Biochemist: The target is a DNA-binding GntR family transcriptional regulator from Catenuloplanes: MGTSKKDRVYDAIRAKILSGDLPAGHKLPPIRLLQEEYGVSYGTLNLVINMLKLEKLIVGYQGDAMYVRHKPGEPPED

The starting antibody Fv, numbered sequentially along each chain, is: VH: DVQLQESGPGLVKPSQSLSLTCTVTGYSITSPGSFNWIRQFPGNKLEWMGYISFDGGTRYNPSLKSRISITRDTSKNQFFLQLNSVTTEDTATYYCAINGPDKDYWGQGTLVTVSA VL: DIVLTQSPTIMSVSPGEKVTLTCSASSSVSAYNFYWYQQKPGSSPKVWIYSTSELASGVPARFSGSGSGTSYSLTISSMEAEDAASYFCLQIKGGVYTFGGGTKLELK

Computed backbone of the complex, before any changes:
């Protein structure tokens, strides 16, 4: 059984957050740019966003925008 | 109106620590954003030093990581820079800055001279 | 280590002329994490263009940005006196913010 698109996109975005390629405090790229980059449906991406939110790697603030956060208690990556 | 004001000693001796405060009004340091220290050397070269994020996480320029600490006091809406073991090469204008969701805000900068 | 190179250090341009400022990266960088800053003497830098092509609030429409990979540019369609300033590129990769050395744009 292969890795799902959801899992691959989740892993890719998570890696960018942890590396700082998506810096803490910045907006997550808009949904349409993420769909374009990863070639996935809105529904798939929404699942990925919810997974990142539950892991506390992103947080919602004032409506629809999602913001990157530095996961508490983990050492920062170099 | 969002305002950032850097404060601290303008003269520091070599081997000592440089300590600066950024006082923020009109924007909460727990609101989304990163809260940065950036310096500008004589000759105008800019260097990002590091940030503390709105949730308290930090990230530092690797060139400084053994010497730098960025902290905050959310009750005073302030964040701080400490740079240890300074040399004359640390002479620069130090800025605090907010990378906010829709707009960036910068202080006016404060000159710190490292001299014996 | 990403190095951003802006050359020349000083550029003089006549009013009304098209201006193109370039920024070269030592290896590929993300267009989403690529920025331009403007700085006038005695003032702090201001973000001018976000994410390669998104103008910051209040930036005149004569400004535009483009690029990808290792090559990025800021263009002014028609130079005006108020555009004379220093311009710095910035990129973020591996959590590290790197500024270019800057180009001082002067009115001829």
């Amino acid at each position: 059984m292969g890795t799902s698109k959801k899992d691959r996109v989740y892993d890719a975005i998570r890696a960018k957050i942890l590396s700082g390629d998506l810096p803490a405090g910045h907006k997550l790229p808009p949904i349409r740019l993420l769909q374009e980059e990863y070639g996935v449906s809105y529904g798939t991406l929404n699942l990925v966003i919810n997974m990142l939110k539950l892991e506390k790697l992103i947080v919602g603030y004032q409506g629809d925008a999602m913001y990157v956060r530095h996961k508490p208690g983990e050492p920062p990556e170099d | 109106d969002v305002q950032l004001q850097e404060s601290g000693p303008g003269l520091v001796k070599p081997s000592q620590s440089l300590s600066l405060t950024c006082t923020v009004t009109g924007y909460s340091i727990t609101s989304p954003g990163s809260f940065n220290w950036i310096r500008q050397f004589p000759g105008n070269k800019l260097e990002w030093m590091g940030y503390i994020s709105f949730d308290g996480g930090t990230r530092y320029n690797p060139s400084l990581k053994s010497r730098i600490s960025i902290t905050r006091d959310t009750s005073k809406n302030q964040f701080f820079l400490q740079l240890n073991s300074v040399t004359t090469e640390d002479t620069a204008t130090y800025y605090c800055a907010i990378n906010g969701p829709d707009k960036d805000y910068w202080g006016q900068g404060t000159l710190v001279t490292v001299s014996a | 280590d990403i190095v951003l190179t802006q050359s020349p250090t000083i550029m003089s341009v006549s009013p009304g002329e098209k201006v193109t400022l370039t920024c070269s990266a030592s290896s590929s960088v993300s267009a989403y994490n690529f920025y331009w800053y403007q700085q006038k003497p005695g003032s702090s830098p201001k973000v001018w263009i976000y994410s390669t092509s998104e103008l910051a609030s209040g930036v005149p429409a004569r400004f535009s940005g483009s690029g990808s990979g290792t090559s990025y540019s800021l263009t002014i369609s028609s130079m005006e006196a108020e555009d004379a300033a220093s311009y710095f590129c910035l990129q973020i990769k591996g959590g590290v913010y790197t500024f270019g050395g800057g180009t001082k744009l002067e009115l001829k």

Structural biologist: All structures and binding effects here come from prediction, not laboratory measurement.

Biochemist: I'm tempted to drop VH P32E + VL G94F. Would I miss a better binder?

Structural biologist: No, drop it; predicted binding falls sharply. In the starting design, VH P32 in CDR-H1 rests against target Y61 and Y67, and the VL G94 backbone hydrogen-bonds to target D21. Glutamate may suit that aromatic patch poorly, but the candidate has no reliable pose, and neither mutation can be singled out.

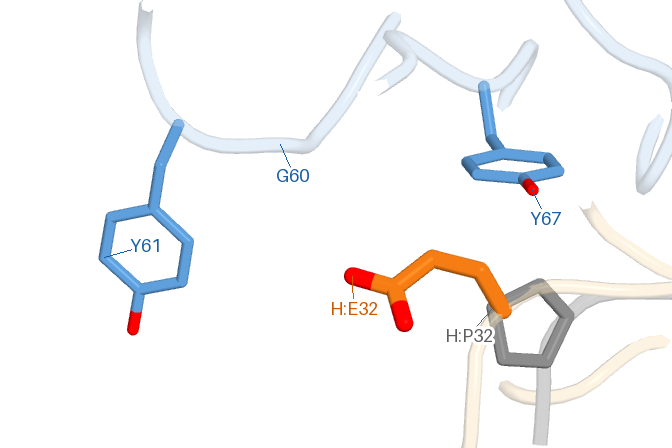
VH P32E near target G60, Y61 and Y67, with the old side chain gray, the new one orange and target residues blue. Only one of the repeated predictions is pictured each time, with dashes for its possible hydrogen bonds; the discussion ignores those that don't recur across predictions.

Biochemist: True or false: VH F54W + VL G95T strengthens binding.

Structural biologist: False; predicted binding is much weaker. VH F54 in CDR-H2 lies against target G25, V59 and R69, while VL G95 makes a backbone hydrogen bond with target S19. Either larger residue might crowd its site, though the modelled complex is too uncertain to tell.

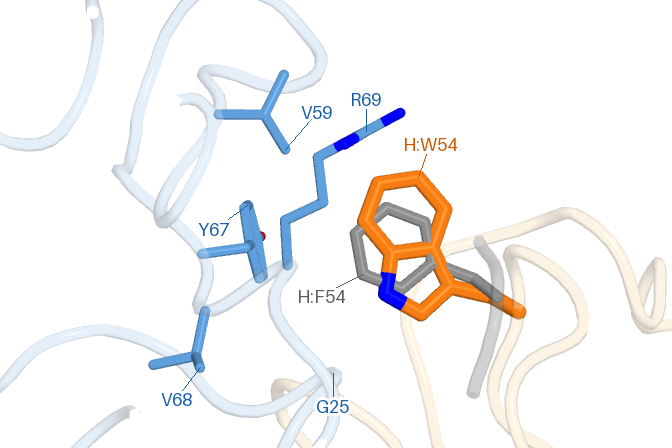
VH F54W with target G25, V59, Y67, V68 and R69.

Biochemist: Would VH D55E + K103F hurt binding?

Structural biologist: No, it's predicted to help, and this becomes the parent sequence. VH E55 keeps the salt bridge to target R69 and adds packing there, plausibly through its extra methylene, while giving up the hydrogen bond to the target H70 backbone. VH 103 has no steady contact before or after, but neighboring D102 now leans against target K27. Either mutation could be responsible.

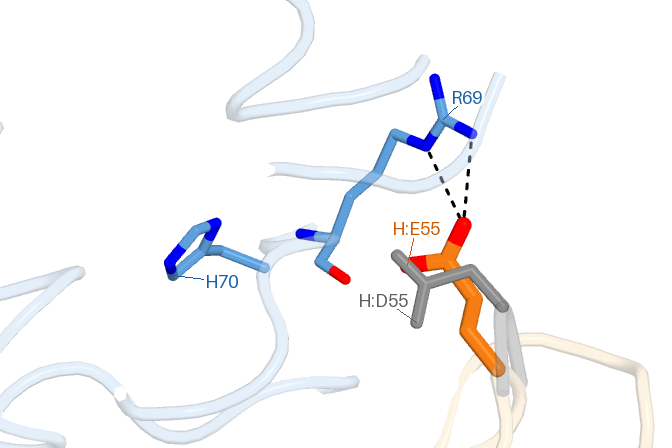
VH D55E with target R69 and H70.

Biochemist: I only have budget for improvements. Does VH F54V + VL Y32E qualify?

Structural biologist: It doesn't; computed binding drops steeply. VH F54 covers target G25 and R69, and VL Y32 in CDR-L1 meets target L22 and P29. Removing both rings probably costs nonpolar contact, but no trustworthy pose emerges to confirm it.

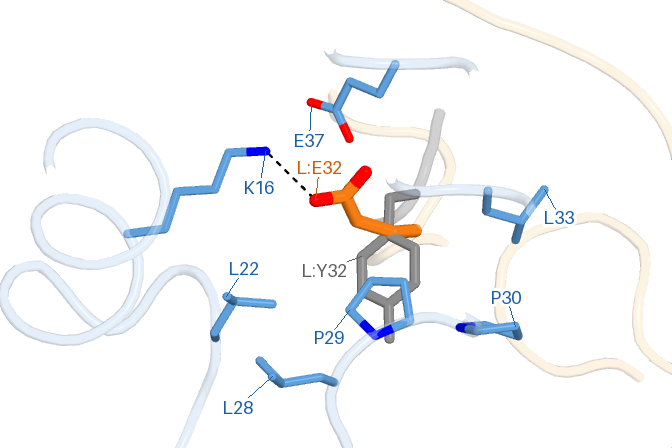
VL Y32E with target K16, L22, L28, P29, P30, L33 and E37.

Biochemist: Does VL Y97K bind more tightly or more loosely than the parent sequence?

Structural biologist: More loosely, by prediction. This CDR-L3 tyrosine sits against target P23, whereas lysine finds no stable partner. VH E55 picks up target K71, apparently without compensating. An aromatic face probably suits the proline ring better than a flexible, charged chain does.

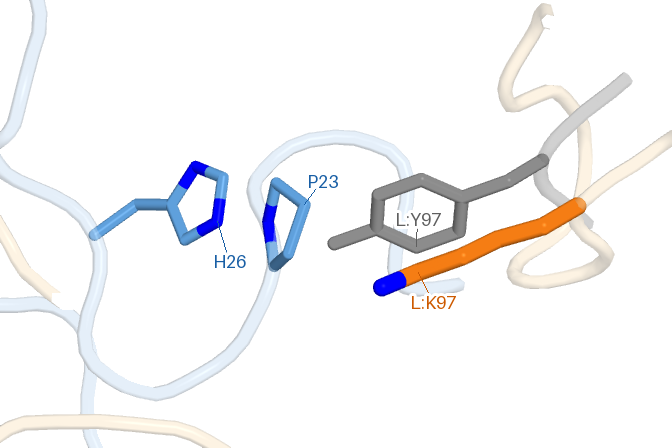
VL Y97K with target P23 and H26.

Biochemist: Would dropping VL N33Q + G94M mean missing a better binder?

Structural biologist: No, predicted binding is about the same, so the parent sequence stays. Both positions keep their hydrogen bonds to target D21. VL M94 adds contact with target S19, while VH D102 loses its packing against target K27. Evidently VL 94 need not be glycine, at least in this pairing.

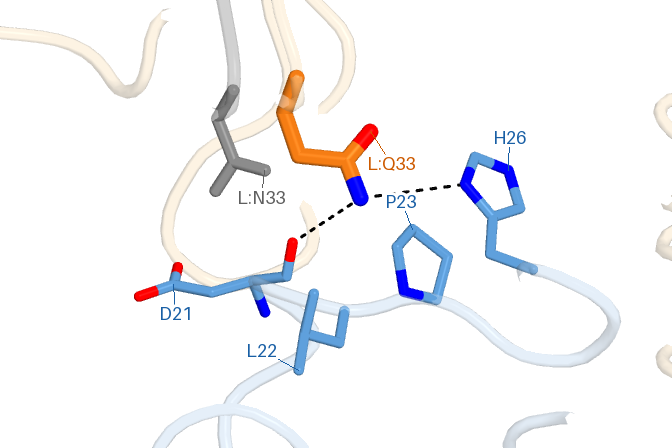
VL N33Q with target D21, L22, P23 and H26.

Biochemist: True or false: VH P101R strengthens binding.

Structural biologist: True, predicted binding improves, and we carry it forward. The CDR-H3 proline only grazes target K27; arginine lies against target H26 and hydrogen-bonds to it through its own backbone. Further hydrogen bonds join VH S34, N99 and G100 to target A24, H26 and K27, respectively, though VH F54 leaves target R69. Replacing proline frees a backbone NH and relaxes the loop, which may matter more than the charge.

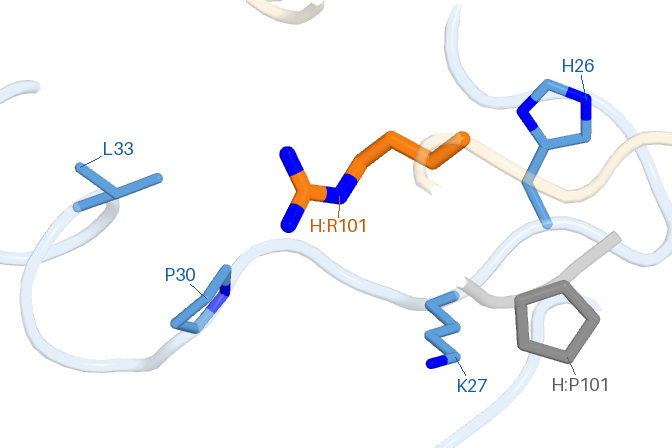
VH P101R with target H26, K27, P30 and L33, the old binder laid onto the new pose.

Biochemist: Would VH G57D + D102P hurt?

Structural biologist: Yes, it's predicted to hurt. VH D57 makes fuller contact with target H70 than glycine does, but P102 forfeits the salt bridge to target K27 and merely brushes target H26. Despite some new contacts elsewhere, VH G33, S34 and R59 lose hydrogen bonds to the target backbone. I suspect the lost charge pair and stiffer loop, though neither mutation is isolated.

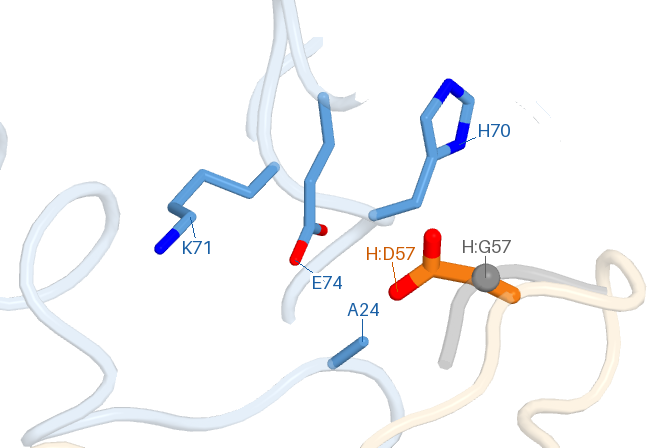
VH G57D with target A24, H70, K71 and E74.

Biochemist: Does VH Y60F + G100F earn a place in my budget?

Structural biologist: It doesn't; predicted binding is flat, so it isn't kept. VH 60 trades its hydrogen bond and packing with target D78 for a glancing touch of target E77. VH F100 retains glycine's backbone bond to target K27, but its ring adds no contact. The VH R101 bond to target H26 and VH F103 contact with target K27 also disappear, at little apparent net cost.

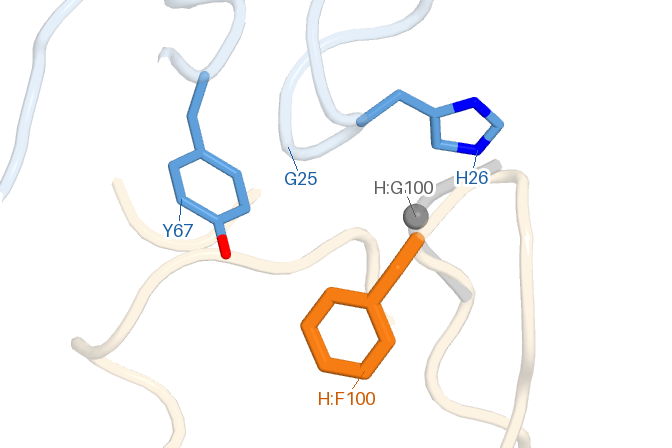
VH G100F with target G25, H26 and Y67.

Biochemist: Is VH Y60N + VL N33D tighter or looser than the parent sequence?

Structural biologist: Tighter, the prediction says, making it the new parent sequence. VH N60 lets go of target D78. VL D33 exchanges a hydrogen bond to the target D21 backbone for a salt bridge with target K16, although it sits near D21's like charge. VH R101 shifts its hydrogen bond from target H26 to K27 and reaches P29, and VL Y32 gains target L34. The salt bridge is a plausible cause, but the mutations come together.

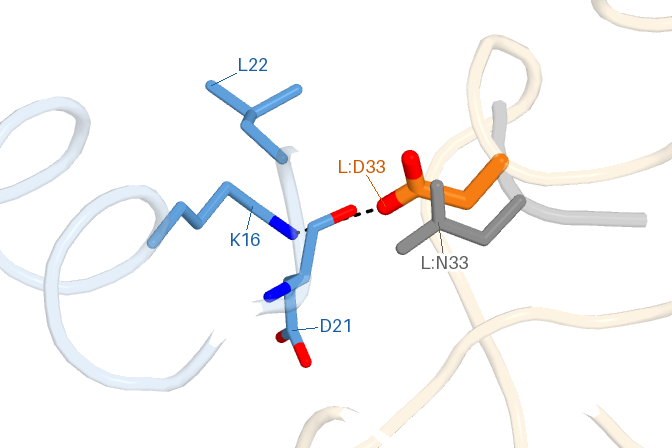
VL N33D with target K16, D21 and L22.

Biochemist: If I drop VH G33F + D102N, do I miss a better binder?

Structural biologist: No, drop it; predicted binding declines greatly. VH F33 preserves the backbone bond to target G25 and adds contact with target Y67, but neutral N102 loses both salt bridge and packing with target K27. The VH S34 and R101 hydrogen bonds go too. Lost charge, added bulk or both could explain it.

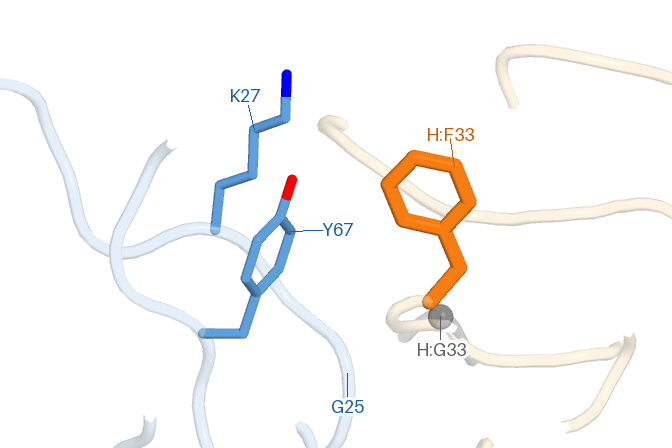
VH G33F with target G25, K27 and Y67.

Biochemist: True or false: VL S51R strengthens binding.

Structural biologist: False; modelled binding gets far weaker. The CDR-L2 serine skims target P30 and L33, and arginine only skims L33. Elsewhere, VH G100 and F103 lose target K27, and VL Y32 loses target K16. The local contacts explain little; perhaps the long, charged side chain disturbs neighboring loops.

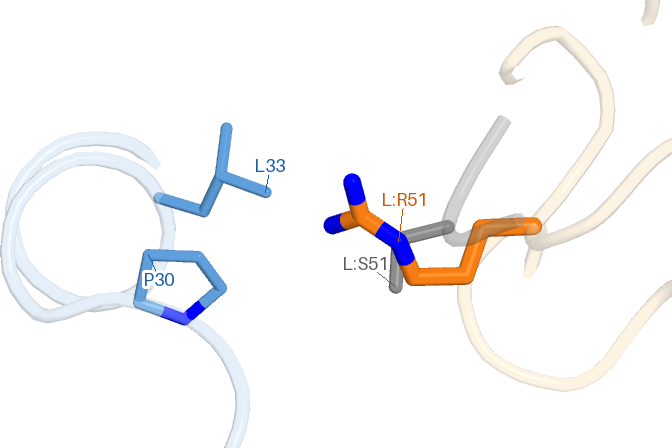
VL S51R with target P30 and L33.

Biochemist: Would VL I92W hurt?

Structural biologist: Yes, it's predicted to hurt badly. Tryptophan keeps isoleucine's contacts with target D21 and P23 and adds a hydrogen bond to the target G20 backbone. VH R101 also regains its bond to target H26. However, VH Y51, S53 and R59 lose contacts with target P23, A24 and S19, respectively, suggesting that the bulky ring pushes the target loop away from CDR-H2.

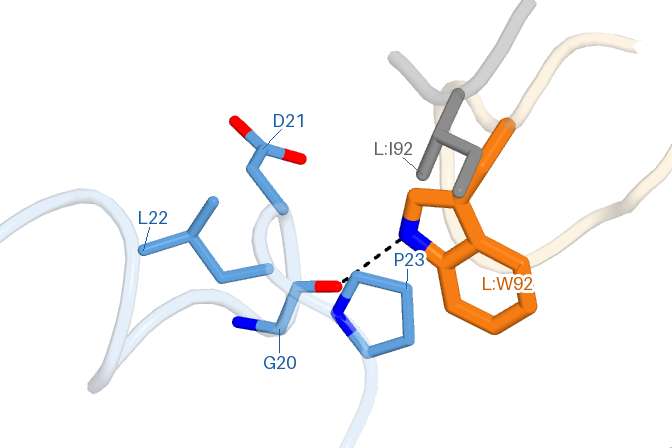
VL I92W with target G20, D21, L22 and P23.

Biochemist: Does VH Y51E + VL E54G qualify for the budget?

Structural biologist: It doesn't; expected binding goes far down. VH Y51 covers target P23 and A24 and hydrogen-bonds to the A24 backbone, while glutamate hardly reaches P23. VL G54 gives up the salt bridge to target R32, and VH S34 loses its bond to target A24. Both mutations remove interactions, so both may contribute.

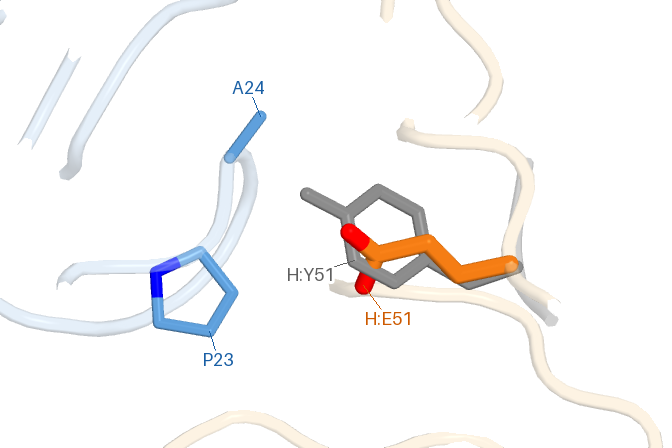
VH Y51E with target P23 and A24.

Biochemist: Does VH G33Q + VL Y32V bind more tightly or more loosely?

Structural biologist: More loosely, as modelled. VH Q33 loses the backbone bond to target G25. VL Y32 nestles among target K16, L22, P29, L33, L34 and E37 and hydrogen-bonds to target Y38; valine retains only P29 and E37. CDR-H3 also loses several contacts with target K27. Valine seems too small for that site, though the glutamine may share the blame.

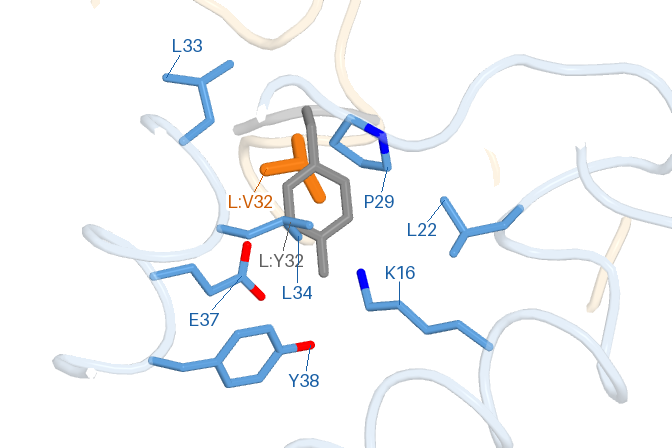
VL Y32V with target K16, L22, P29, L33, L34, E37 and Y38.

Biochemist: Which design comes out best overall?

Structural biologist: The one carrying VH D55E + Y60N + P101R + K103F and VL N33D. It has a confidently modelled interface and is predicted to bind far better than the start: VH: DVQLQESGPGLVKPSQSLSLTCTVTGYSITSPGSFNWIRQFPGNKLEWMGYISFEGGTRNNPSLKSRISITRDTSKNQFFLQLNSVTTEDTATYYCAINGRDFDYWGQGTLVTVSA VL: DIVLTQSPTIMSVSPGEKVTLTCSASSSVSAYDFYWYQQKPGSSPKVWIYSTSELASGVPARFSGSGSGTSYSLTISSMEAEDAASYFCLQIKGGVYTFGGGTKLELK

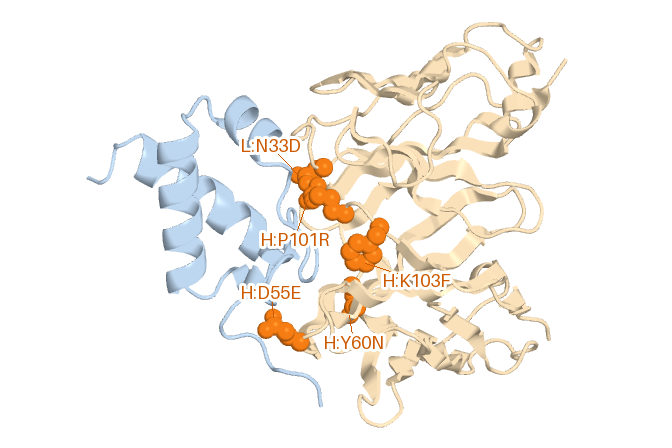
The whole final complex, with the target pale blue, the binder pale orange and side chains that differ from the start as orange spheres.

Biochemist: So what does this target want from a binder?

Structural biologist: The predictions favor a close fit along the target loop from G20 to P30, with backbone hydrogen bonds from VH G33, S34 and G100 and VL G94 and G95. At VH 101, they prefer arginine to proline. They favor tyrosine at VH 51 and VL 97 around target P23, and at VL 32 between target loop and helix, with VH P32 and F54 retained against target Y61, Y67 and G25.

Acidic side chains appear suited to the target's basic ones: VH E55 to R69, VH D102 to K27, VL D33 to K16 and VL E54 to R32. Most of that evidence comes from paired mutations, so individual contributions remain uncertain.

The predictions argue most directly against lysine at VL 97, arginine at VL 51 and tryptophan at VL 92, and more tentatively against replacing VH G33 or removing the charge at VH 102. A new local contact seems worth little when it unsettles the surrounding loops.